# Editing a minibinder against a DUF4388 domain-containing protein

The target was a DUF4388 domain-containing protein from Thermus sp.

Target sequence: MEGNLNTIPLTELLELIHGHRRSGVLEVKVGPLPLSLRFSAGEVVGAAILDWEGLEALFAFPLHPKEGPFRFQPGPPSQERPLLPFTTLLGEWARVNDEWDRFRTLVDSPSRVLEAIRPTSPYEVFQGGKSVRAAAKAWEVPLLIAMERAYMGVREGDL

Starting binder sequence: HRFRLTDDDKRRARAAAELLGPRDRRDYRFHLRKLERELDRPRPDKDDVTGFFADMIELLAEGGRPEHIEAAAEMVELLLRLYQAFIRANQ

Predicted structure:
């Protein structure tokens, strides 16, 4: 099964695969970034953007792209556990996408280099310049949490 | 054994900054400098290298000026191949 997301929304495509209990790999490309989703009996058991795996990588990928090629390659079911139950996964993906959209209003990219206006906790990690992605590593938190902190720092004048 | 950027790769990566508007260009150059420095270390941190590649790719994919869309896409593909080569060499 092949197509483009300009004719069928990604959420509908995912629901179609889930509802028919399909197994295989869905590949989606939005811009230059490929997403790979492994399905077993309609449940998502794996997700990757290149070598970045798991729910954190998945939830950073746009849920509502306007276009992009996709291909579903059928395969056997696996014994892997679902990452989340399908409806929970879609709900969390949508919520995280909405939070990303909100944070991006002040920090347009996790790749934006920010500097601390004042070296006060927790923003001292940005002394000398650091991306939000690098700050997430320094804070040892998920990227979404780092984006939220950066968003708040910019909003309040600390970044 | 050890992953290295060729001189041609470095030249192309540095030139790609010109495909971006001023703010994105500044940050892209920052990440490229960090990437080059990290790759020169005896044992580059895999997560740091991954992050620098990801930041450069994201800026090119989202920040490319309309007149440079095709050139930015070509550079993103090159960076993805270089990143994959790095990962393969560090298994």

All structures and binding effects described here were predicted by computation, and none was measured.

## R23I and H31S

This variant was strongly disfavored by the calculation. In the starting design, the first template, binder Arg23 had packed against target Arg112 and made a backbone hydrogen bond to it, while binder His31 had hydrogen-bonded to the backbone of target Ser111. No reliable pose emerged for the variant. The shorter side chains may have fallen short of this target loop, but neither edit could be blamed individually.

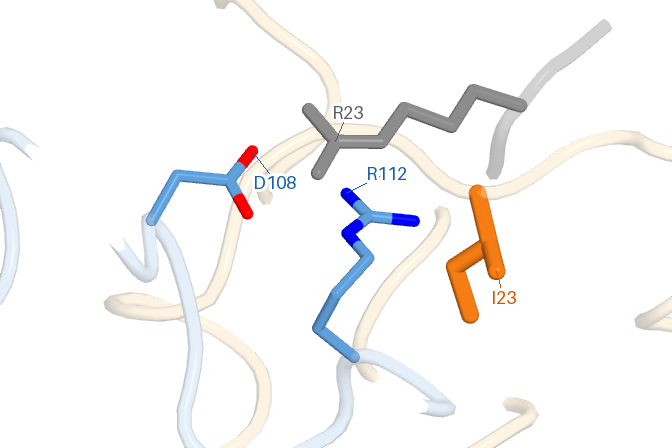
R23I, laid onto the template's pose near target Asp108 and Arg112, with the old side chain gray, the new one orange and target residues blue. The close-ups each come from a single predicted structure, whose polar contacts are dashed; a bond that most other predictions lack is treated as absent in the text.

## A54E and E62I

The modelled interaction stayed about the same, and the template was kept. Binder Ala54 had rested against target Trp52 and Arg133; glutamate lost the tryptophan contact but formed a salt bridge with Arg133. Meanwhile, binder Ile62 gave up the glutamate's salt bridge to target Arg104 and only grazed the surface. The gain may have offset the losses, or both positions may have mattered little.

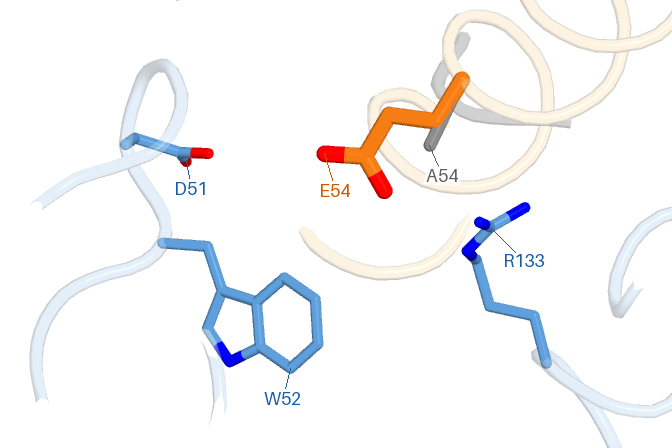
A54E beside target Asp51, Trp52 and Arg133.

## D27E and E62Q

The pair was expected to give a much weaker binder and was dropped. Binder Glu27 kept the aspartate's salt bridge to target Arg112 and its hydrogen bond to the Val113 backbone. Binder Gln62 lost the bridge to target Arg104, and the binder's third helix lost some packing against target Pro110 and Arg133.

The previous variant had tolerated losing the Arg104 bridge, so suspicion fell on position 27, where an extra methylene might have displaced the binder. The contacts did not fully explain so large a drop.

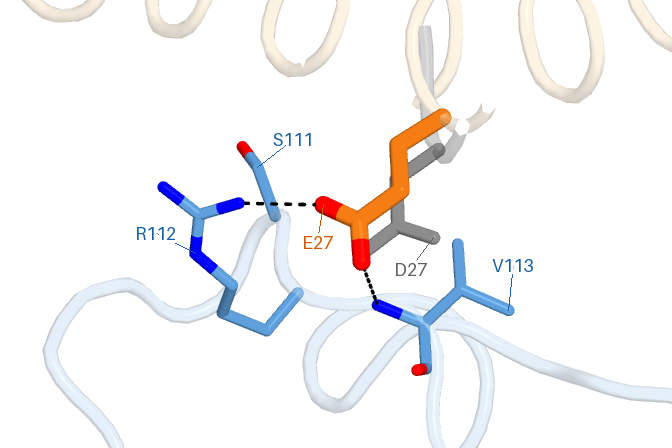
D27E next to target Ser111, Arg112 and Val113.

## D47Q and L59F

The calculation showed no clear preference, so the template stood. Binder Gln47 lay against target Lys137 as the aspartate had. Binder Phe59 kept the leucine's contact with target Ser111 and also reached Arg112, but binder Asp55 lost its hydrogen bond to target Ser131. The added bulk brought no evident net benefit.

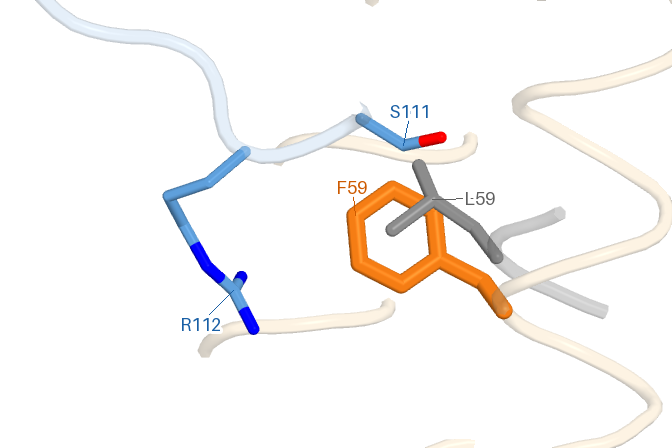
L59F with target Ser111 and Arg112.

## R26H and Q84E

These edits left the modelled interaction essentially unchanged and were not kept. Binder Arg26 and Gln84 had only brushed target Val113 and Leu50, respectively, and neither replacement made a lasting contact. Both positions probably lay too far toward the rim to contribute much.

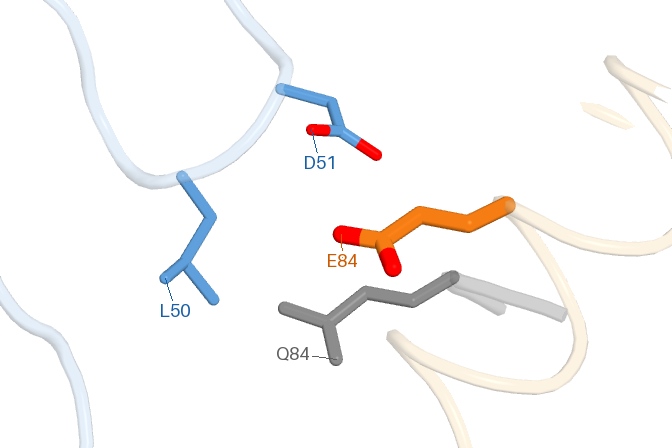
Q84E near target Leu50 and Asp51.

## R23T and D27T

The modelled interaction became far weaker, and the variant was discarded. Binder Arg23 and Asp27 had both engaged target Arg112, with Asp27 also hydrogen-bonding to the Val113 backbone. The variant could not be placed with confidence. Threonine has neither the charge for a salt bridge nor the length of arginine, so either edit could have loosened the hold on this loop.

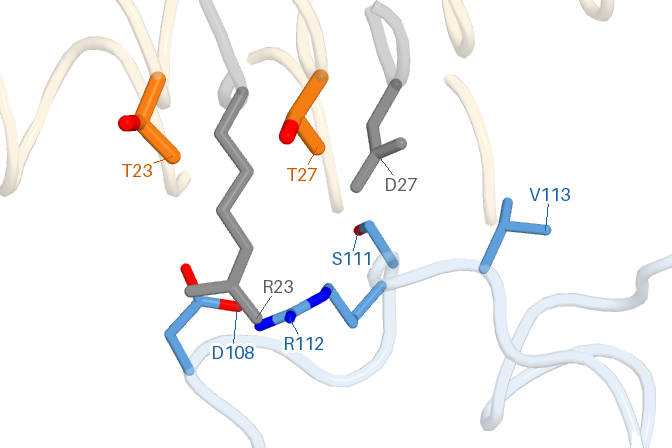
D27T and R23T alongside target Asp108, Ser111, Arg112 and Val113.

## D24S and R33D

Predicted binding hardly moved, and the template remained. Binder Asp24 had formed a salt bridge with target Arg112 while sitting near the like-charged Asp108. Serine hydrogen-bonded to Arg112 and removed that repulsion, plausibly an even trade. Binder position 33 made no persistent target contact with either charge.

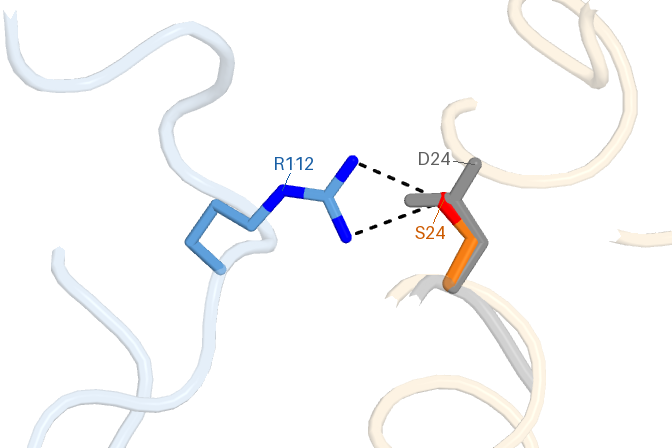
D24S and target Arg112.

## D55Y and Y83K

The calculation heavily disfavored this combination, which was set aside. Binder Asp55 had hydrogen-bonded to target Ser111 and Ser131 and formed a salt bridge with Arg133, while binder Tyr83 had hydrogen-bonded to target Trp52. No dependable pose was found afterward. A bulky, neutral ring seemed a poor substitute for a compact carboxylate in such a polar site, although Y83K may have contributed.

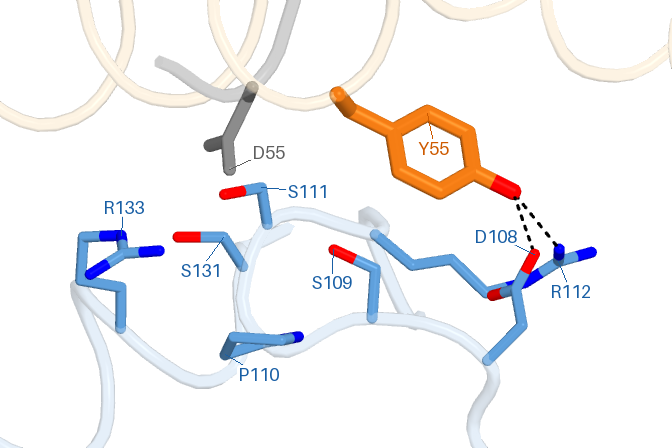
D55Y among the target loop from Asp108 to Arg112, Ser131 and Arg133.

## E62Y and V76T

This variant was expected to bind about as well as the template and did not replace it. Binder Tyr62 exchanged the salt bridge with target Arg104 for packing on Leu33, again suggesting that the bridge was dispensable. Binder Thr76, similar in shape to valine, preserved the contact with target Pro32.

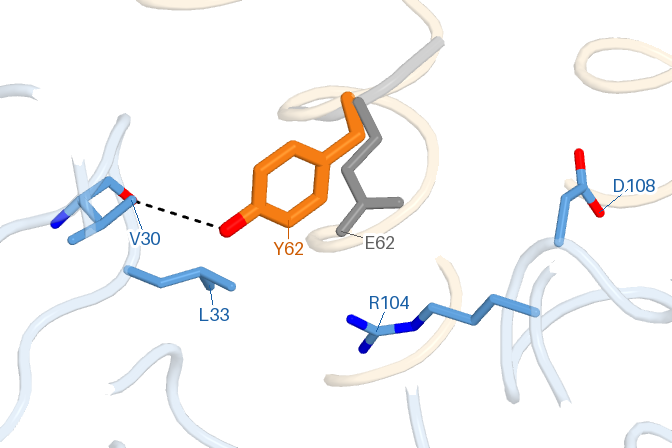
E62Y amid target Val30, Leu33, Arg104 and Asp108.

## F30W and I57V

Here the modelled interaction got weaker, and the template was retained. Binder Trp30 covered target Val113 and Gly129, as phenylalanine had, and extended to Lys130. Binder position 57 touched the target only lightly before and after. Elsewhere, binder Asp55 lost its hydrogen bond to target Ser131, though that had been tolerated with D47Q and L59F. The larger ring may have fitted poorly, or valine may have loosened the binder's own packing.

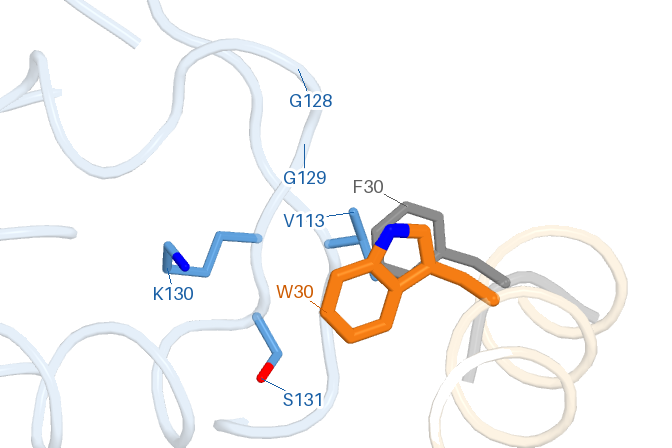
F30W against target Val113 and the stretch from Gly128 to Ser131.

## D47A and G63K

The calculation favored this variant, and it became the template. Binder Gly63 had made no stable target contact, whereas lysine reached target Asp108 and formed a salt bridge, despite also approaching the positive Arg112. Binder Ala47 still packed on target Lys137. The new bridge was a plausible source of the gain, but both edits also introduced residues that generally suit a helix better.

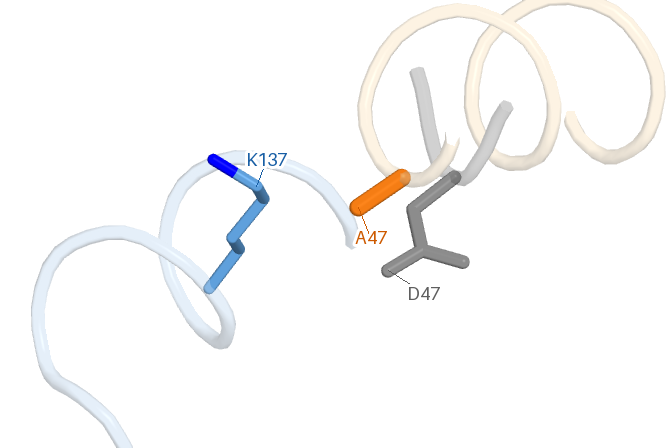
D47A beside target Lys137.

## A73N and Y83M

The modelled interaction grew stronger, so both edits were carried into a new template. In the binder's fourth helix, Ala73 had lacked a consistent target contact, and asparagine now packed on target Pro32. Binder Tyr83, which in the outgoing template lay against target Asp51, gave way to a methionine that packed on Leu50. A flexible, nonpolar side chain is a natural partner for leucine, although the two edits' contributions could not be separated.

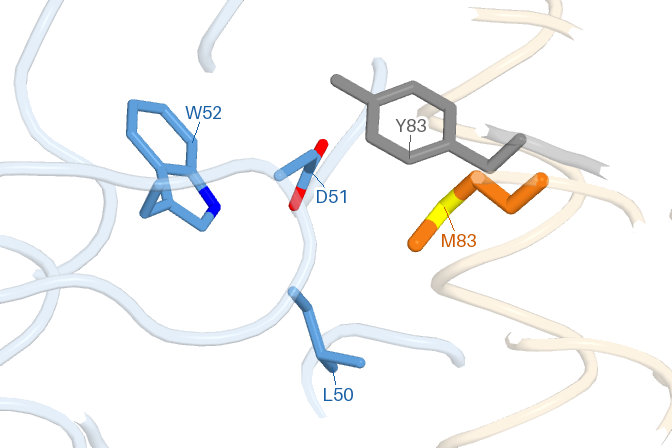
Y83M near target Leu50, Asp51 and Trp52.

## K63A and E77K

A weaker binder was predicted, and the edits were not adopted. Binder Ala63 lost the salt bridge to target Asp108. Binder Glu77 had skimmed target Lys29 and Pro32; lysine made no steady contact there, and binder Asn73 came away from Pro32. The result fitted a useful role for Lys63, but the charge reversal near target Lys29 could also have hurt.

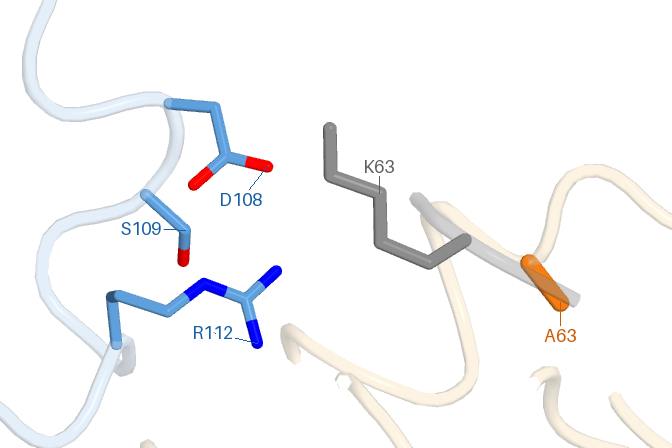
K63A with target Asp108, Ser109 and Arg112.

## R23Q and D55Q

This variant was expected to be a far weaker binder, and the template stayed. In that template, binder Arg23 bridged to target Asp108 and packed on Arg112, while binder Asp55 held target Ser111, Ser131 and Arg133. The variant yielded no trustworthy pose. Glutamine can hydrogen-bond, but it cannot form either salt bridge and may have been too long for the site at position 55.

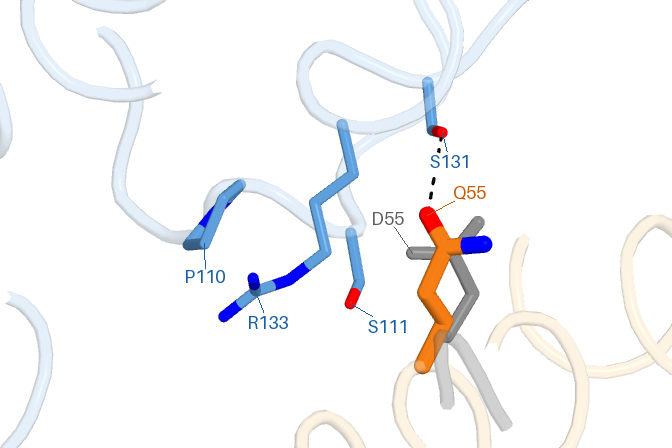
D55Q surrounded by target Pro110, Ser111, Ser131 and Arg133.

## R23Y and N73F

The calculation rated this variant level with the template, which was kept. Binder Tyr23 lost the bridge to target Asp108 but still packed on Arg112, without arginine's charge repulsion. Binder Phe73 covered target Gly31 as well as Pro32. Arginine therefore appeared replaceable at position 23, so the earlier losses involving it may have come from the accompanying edits or from poorer packing.

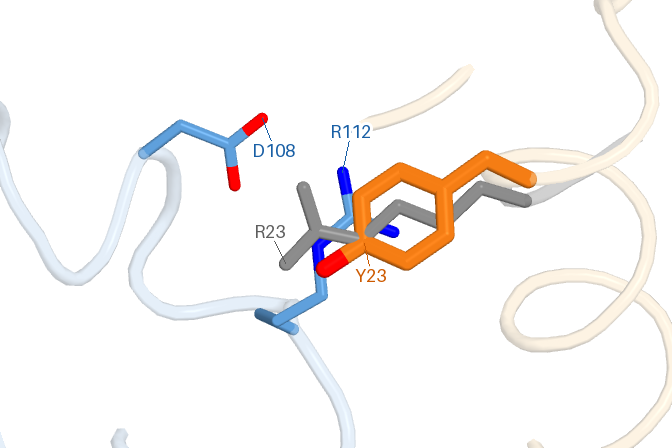
R23Y next to target Asp108 and Arg112.

## The final design

The best design combined D47A, G63K, A73N and Y83M. It had a confidently modelled interface and was expected to bind more strongly than the starting design.

Final binder sequence: HRFRLTDDDKRRARAAAELLGPRDRRDYRFHLRKLERELDRPRPDKADVTGFFADMIELLAEKGRPEHIEAANEMVELLLRLMQAFIRANQ

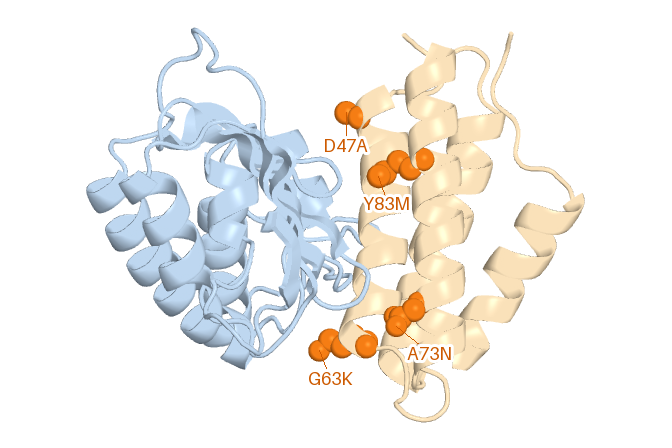
The final complex, with the target pale blue, the binder pale orange and the side chains that differ from the start as orange spheres.

## What this target wants from a binder

The predictions favored a polar core built around target Ser111, Arg112 and Arg133. Binder Asp27 and Asp55 supplied short, acidic side chains there, supported by hydrogen bonds from His31 and Glu58 and by packing from Phe30. Every variant that replaced Asp27, His31 or Asp55 was strongly disfavored, though always alongside another edit. At binder position 23, arginine or tyrosine could lie against target Arg112.

Around that core, the calculations favored Lys63 reaching target Asp108, together with Ala47 by target Lys137. They also favored Met83 against target Leu50, together with a side chain at position 73 long enough to meet Pro32. Binder positions 24, 26, 33, 59, 62, 76 and 84 each tolerated substitution.

The predictions argued against lengthening or neutralizing the core aspartates and, less firmly, against tryptophan at binder position 30 or lysine at 77. Extra bulk helped little when it merely widened an existing contact.